The surface this antibody covers on ribosome-binding factor A is mostly helical, mixing aromatic, small and polar side chains, and it runs into a loop rich in positive charge. The binder is an Fv, the paired variable domains of a heavy and a light chain.

Target: MSETIVQKKLAKLVQQELSNLISVEHAYTPGALLTIHLVRVTADLSLAKVYITVLPDGKLEAAVQALNDNAWAVRYSLAQRIRNKVRKIPELRFYADDSFIEADRINQLIDGLDIPPPSPEDDDADPV

Starting antibody: VH: QVQLQESGPGLVKPSQTLSLTCTVSGGSISSRDYDWSWIRQPPGKGLEWIGVINYFDLTHYSPSLKSRVSISWDTSKNQFSLKLSSVTPADTAVYYCARATDEDNYYYIDYWGQGTMVTVSS VL: QSALTQPPSVSGTPGQSVTISCAGANNNVGWALYVSWYQQLPGTAPKLMIYKVSTRPSGIPDRFSGSKSGNTASLTISGLQAEDEADYYCASAFPNSLNVFGTGTKLTVL

All the structures and binding outcomes here come from a computer model, and none is measured. Numbering runs sequentially along each chain, and each mutant is compared with the baseline, the best design so far.

At the start, heavy Val52, Asn54, Leu58 and His60 gather around target Tyr76, while heavy Arg32, Phe56 and Asp102 engage the loop.

## Mutant 1

Heavy D35S with light N96D ranks worse than the starting design. Heavy Asp35 hydrogen-bonds to target Tyr76 and Gln80, and a shorter, uncharged serine may be unable to replace it. Light Asn96 only grazes the target. The model cannot place this mutant reliably, so that explanation is tentative, and neither change is kept.

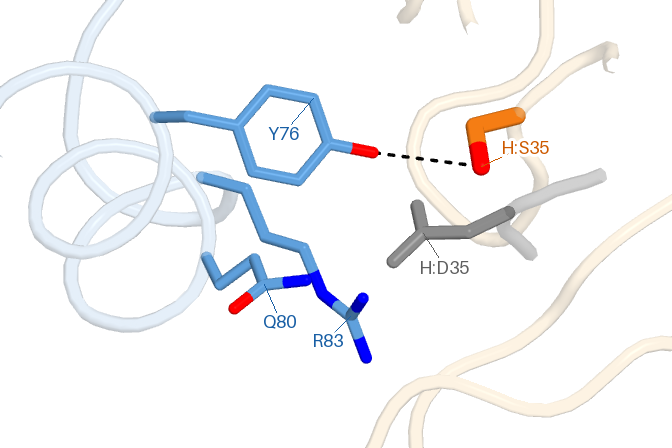
Heavy D35S near target Tyr76, Gln80 and Arg83, with the old side chain gray, the new one orange and target residues blue. Only one of the repeated predictions is pictured each time, with dashes for its possible hydrogen bonds; a bond that most other predictions lack is treated as absent in the text.

## Mutant 2

With heavy D33E, heavy V52G and light N96Q, computed binding goes down sharply. Heavy Asp33 and light Asn96 make only glancing contacts, but heavy Val52 rests against target Tyr76. Glycine removes that side chain and loosens the backbone, a plausible cause, though no dependable pose emerges to confirm it. The baseline stands.

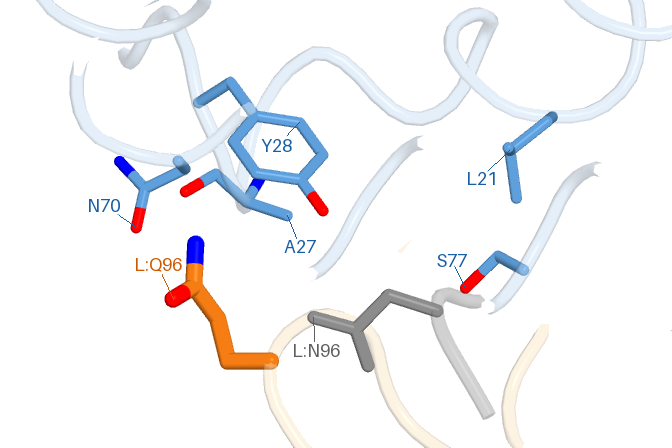
Light N96Q, overlaid on the baseline pose, near target Tyr28 and Ser77.

## Mutant 3

Heavy F56V, heavy N105D and light N28F make a far poorer predicted binder, and are discarded. Heavy Phe56 lies against target Arg83, Lys88 and Ile89, whereas the two asparagines hardly reach the target. Valine probably cannot cover as much of the loop as the ring does, but the mutant's placement is uncertain.

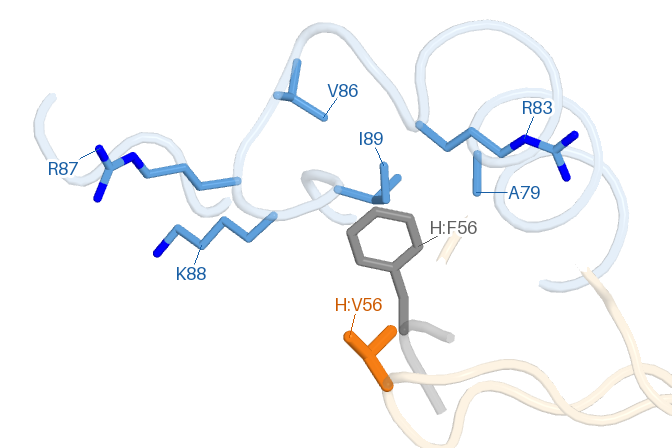
Heavy F56V, overlaid on the baseline pose, beside target Arg83, Lys88 and Ile89.

## Mutant 4

Heavy H60L, heavy Y106P and light N28D are predicted to boost binding. Heavy His60 contacts target Ala73 and Tyr76; leucine keeps both and adds Trp72, so a nonpolar side chain seems to suit this patch. Neither heavy Pro106 nor light Asp28 touches the target consistently, though either could influence loop shape.

Elsewhere, heavy Phe56 gains target Arg87, and heavy Asp102 trades its salt bridge with target Arg83 for a backbone hydrogen bond. Heavy Arg32 loses a backbone bond to that arginine, and heavy Asp35 lets go of target Gln80. All three changes enter the baseline.

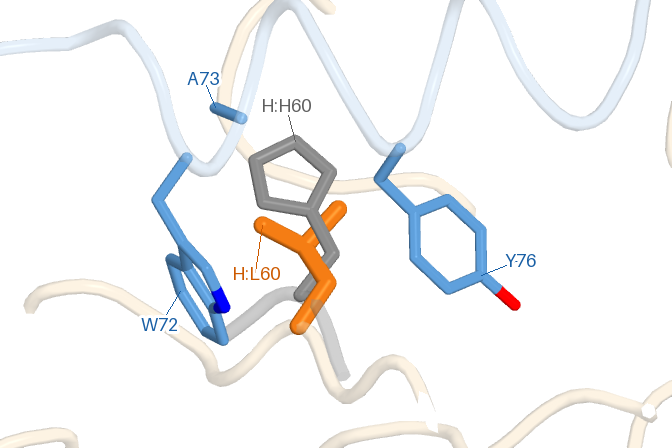
Heavy H60L with target Trp72, Ala73 and Tyr76.

## Mutant 5

Adding heavy Y107F and light S97P sends computed binding up. Heavy Tyr107 only brushes target Gln80, while phenylalanine, lacking the hydroxyl, settles against it. Light Ser97 has no stable contact in the baseline, but proline meets target Ala73 and Tyr76. Light Leu98 also reaches target Trp72, and heavy Arg32 recovers its backbone bond. Closer nonpolar packing may explain the gain, and both changes are carried forward.

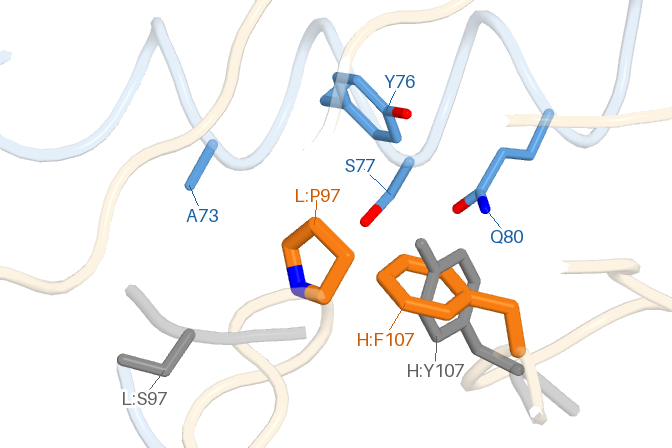
Light S97P and heavy Y107F near target Ala73, Tyr76 and Gln80, with the old binder overlaid on the new pose.

## Mutant 6

Light N96H with light P97S ranks worse. In the baseline, light Asn96 now hydrogen-bonds to target Glu25 and makes a backbone bond to target Tyr28; histidine merely skims them. The restored serine bonds to target Ser77, but the proline's packing disappears, as does the contact between light Leu98 and target Trp72. The new bond apparently cannot cover these losses, and the baseline stays.

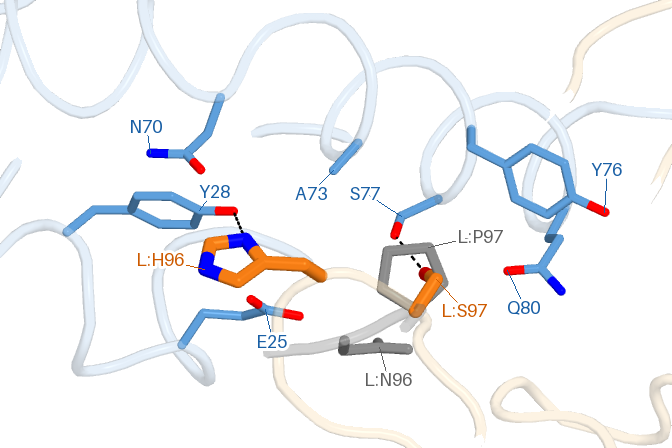
Light N96H and P97S among target Glu25, Tyr28, Ala73, Tyr76 and Ser77.

## Mutant 7

Heavy D33Q, heavy L58Q and light P97I are predicted to diminish binding greatly. Heavy Leu58 nestles among target Arg75, Tyr76 and Ile89, where a polar glutamine may fit badly. Isoleucine gives up the backbone constraint of light Pro97, while heavy Asp33 has little contact to lose. With no trustworthy pose, these effects cannot be separated. None of the changes is kept.

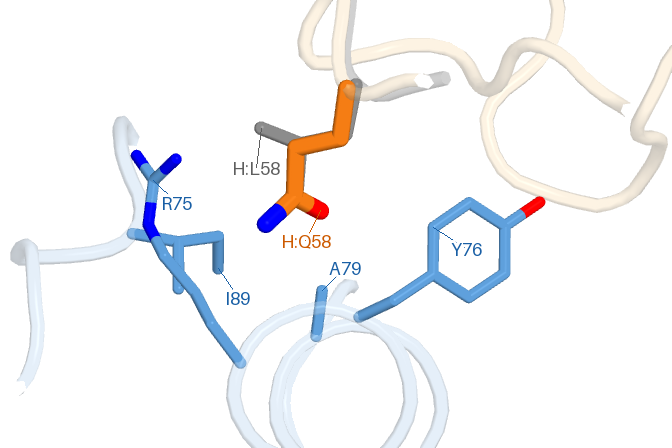
Heavy L58Q beside target Arg75, Tyr76, Ala79 and Ile89.

## Mutant 8

Heavy R32S plus light L98F ranks far worse and is dropped. Heavy Arg32 hydrogen-bonds to the backbone of target Arg83 and Val86; serine retains only the bond from its own backbone to Arg83, presumably for lack of reach. Phenylalanine at light 98 loses the leucine's contact with target Trp72. Heavy Phe56 picks up target Ala79, which seems small compensation.

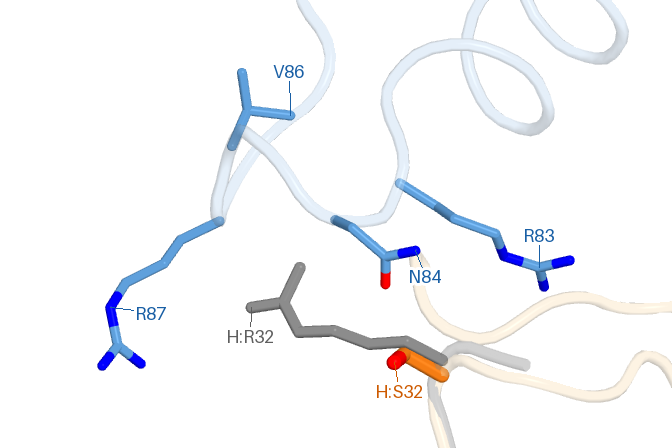
Heavy R32S with target Arg83, Asn84, Val86 and Arg87.

## Mutant 9

Combining heavy L58R and light P97V gives a much poorer predicted binder, so the baseline holds. Arginine would bring a positive charge next to target Arg75, where leucine offers a nonpolar surface, and valine removes the proline ring lying on target Ala73 and Tyr76. Either could matter, and the model finds no convincing arrangement for the complex.

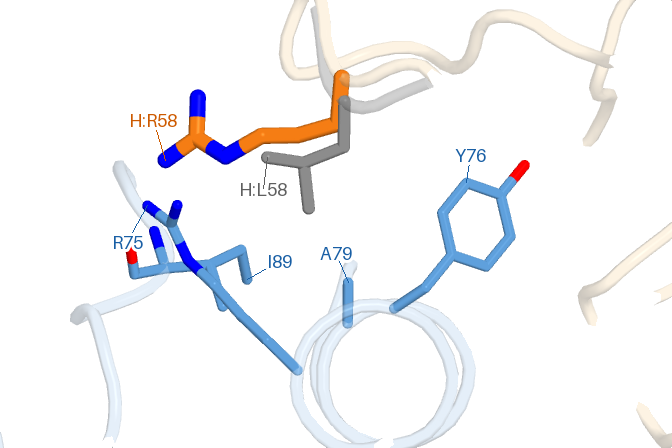
Heavy L58R, overlaid on the baseline pose, near target Arg75, Tyr76 and Ile89.

## Mutant 10

With heavy F56W and heavy N105W, computed binding falls steeply. Heavy Phe56 fits against target Arg83, Arg87, Lys88 and Ile89, while heavy Asn105 sits at the fringe of target Glu25 and Gln80. Tryptophan may be too bulky at either site, although the pose is too uncertain to tell. Both changes are set aside.

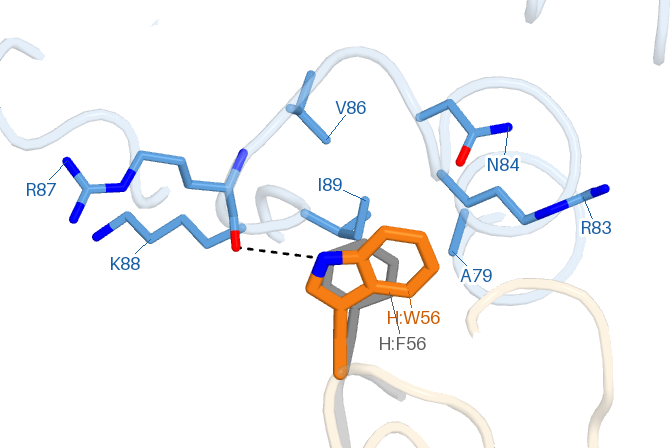
Heavy F56W beside target Arg83, Arg87, Lys88 and Ile89.

## Mutant 11

Heavy L58M and light N96P yield a better predicted binder. Methionine keeps the leucine's contacts with target Arg75, Tyr76 and Ile89 and extends to Ala79, as might be expected of a longer, flexible, nonpolar chain. Light Pro96 gives up target Glu25 but rests on Val24 and preserves the backbone bond to Tyr28.

Meanwhile, heavy Asp33 gains a hydrogen bond to target Asn84, and heavy Phe56 loses target Arg87. The two changes join the baseline and share the credit.

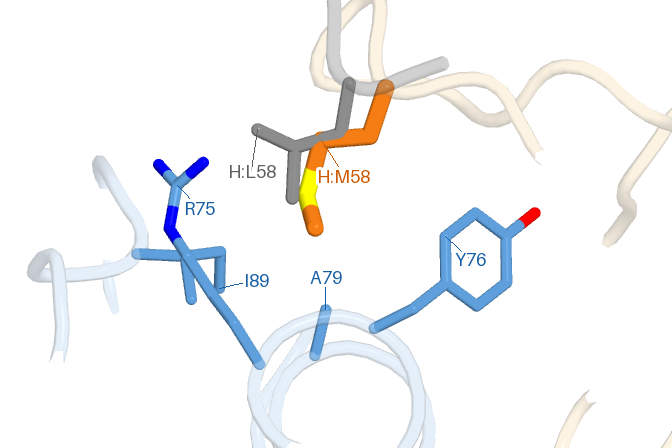
Heavy L58M with target Arg75, Tyr76, Ala79 and Ile89.

## Mutant 12

Light A32V with light F94N leaves computed binding about the same. Neither position holds a lasting target contact before or after, which may explain the tolerance. Heavy Asp102 gains a bond to target Gln80, while heavy Asp33 loses its backbone bond to target Arg83 and light Trp31 leaves target His26. The baseline is retained.

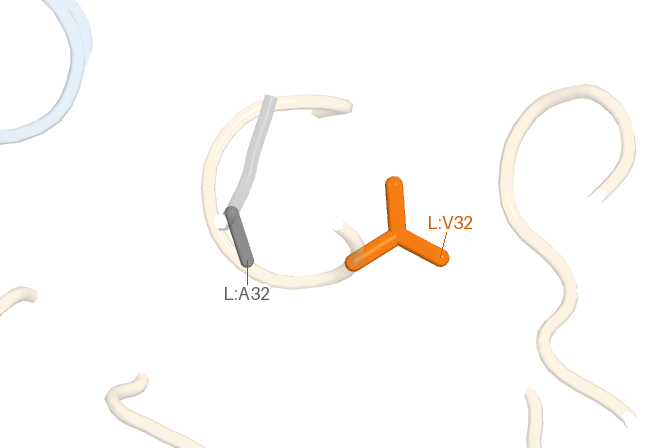
Light A32V, with no target residue close enough to draw.

## Mutant 13

Heavy N105Y, heavy Y108F and light A93Y together rank worse and are not adopted. Heavy Asn105 now hydrogen-bonds to target Ser77, and tyrosine exchanges that for contact with target Leu21. Light Tyr93 just reaches target Ser77, where alanine has no contact, and heavy 108 stays off the interface.

Light Trp31 and Pro95 lose target His26 and Tyr28, respectively, and heavy Asp33 loses its backbone bond to target Arg83. The added rings may be nudging the interface out of position.

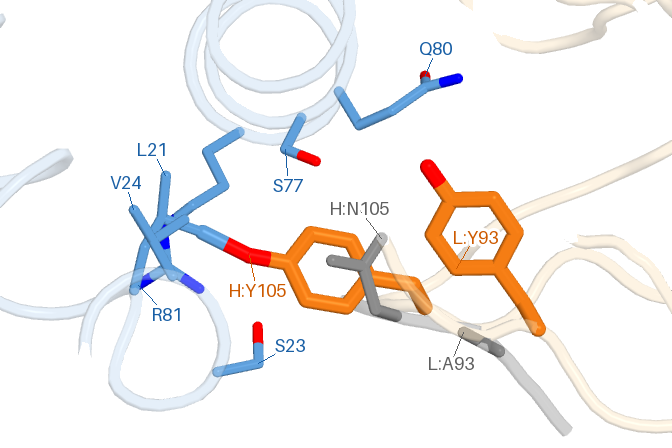
Heavy N105Y and light A93Y near target Leu21, Ser77 and Gln80.

## Mutant 14

Heavy D33G and light P96F are predicted to diminish binding. Glycine loses the aspartate's bonds to target Arg83 and Asn84. Phenylalanine contacts target Leu21, Ser23 and Ser77 in place of the proline's partners, Val24 and Tyr28. Heavy Asp35 regains target Gln80, but the trade appears unfavorable, and neither change is kept.

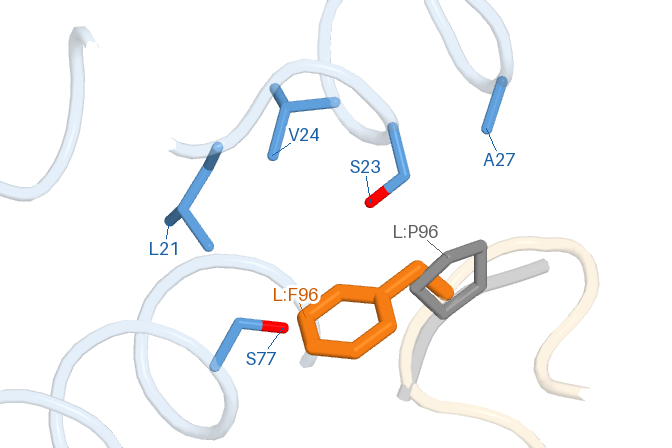
Light P96F among target Leu21, Ser23, Val24 and Ser77.

## What the target wants

The best design is mutant 11, which carries heavy L58M, H60L, Y106P and Y107F with light N28D, N96P and S97P. It ranks far better than the start, and its predicted interface is moderately confident.

Final antibody: VH: QVQLQESGPGLVKPSQTLSLTCTVSGGSISSRDYDWSWIRQPPGKGLEWIGVINYFDMTLYSPSLKSRVSISWDTSKNQFSLKLSSVTPADTAVYYCARATDEDNPFYIDYWGQGTMVTVSS VL: QSALTQPPSVSGTPGQSVTISCAGANNDVGWALYVSWYQQLPGTAPKLMIYKVSTRPSGIPDRFSGSKSGNTASLTISGLQAEDEADYYCASAFPPPLNVFGTGTKLTVL

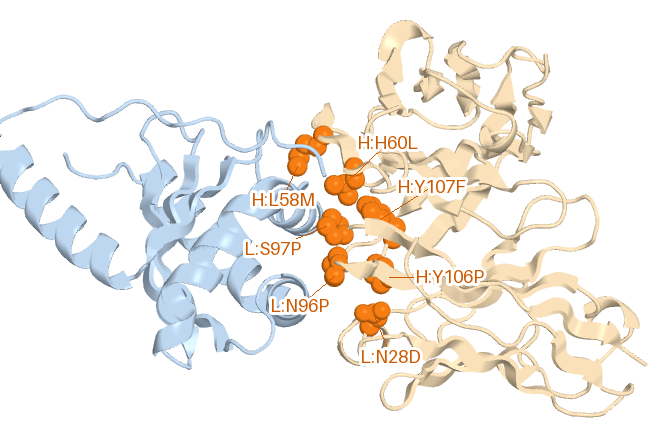
The final complex, with the target pale blue, the binder pale orange and side chains that differ from the start as orange spheres.

The predictions favor a largely nonpolar grip around target Tyr76 and its neighbors Trp72 and Ala73: valine at heavy 52, methionine at heavy 58, leucine at heavy 60 and light 98, and proline at light 97. Prolines at light 95 and 96 extend that grip to target Val24 and Tyr28. Along the charged loop, they favor phenylalanine at heavy 56 and a long hydrogen-bond donor, arginine, at heavy 32. Heavy Asp33, Asp35, Asp102 and Asp104 supply polar partners for target Tyr76, Arg81, Arg83 and Asn84, and heavy Asn105 does so for target Ser77.

The poorer predicted binders suggest avoiding polar or charged residues at heavy 58, resizing heavy 56, shortening heavy 32, 33, 35 or 52, replacing the prolines at light 96 and 97, and putting large rings at heavy 105 or light 98. Because every mutant combines changes, each of these preferences remains an inference.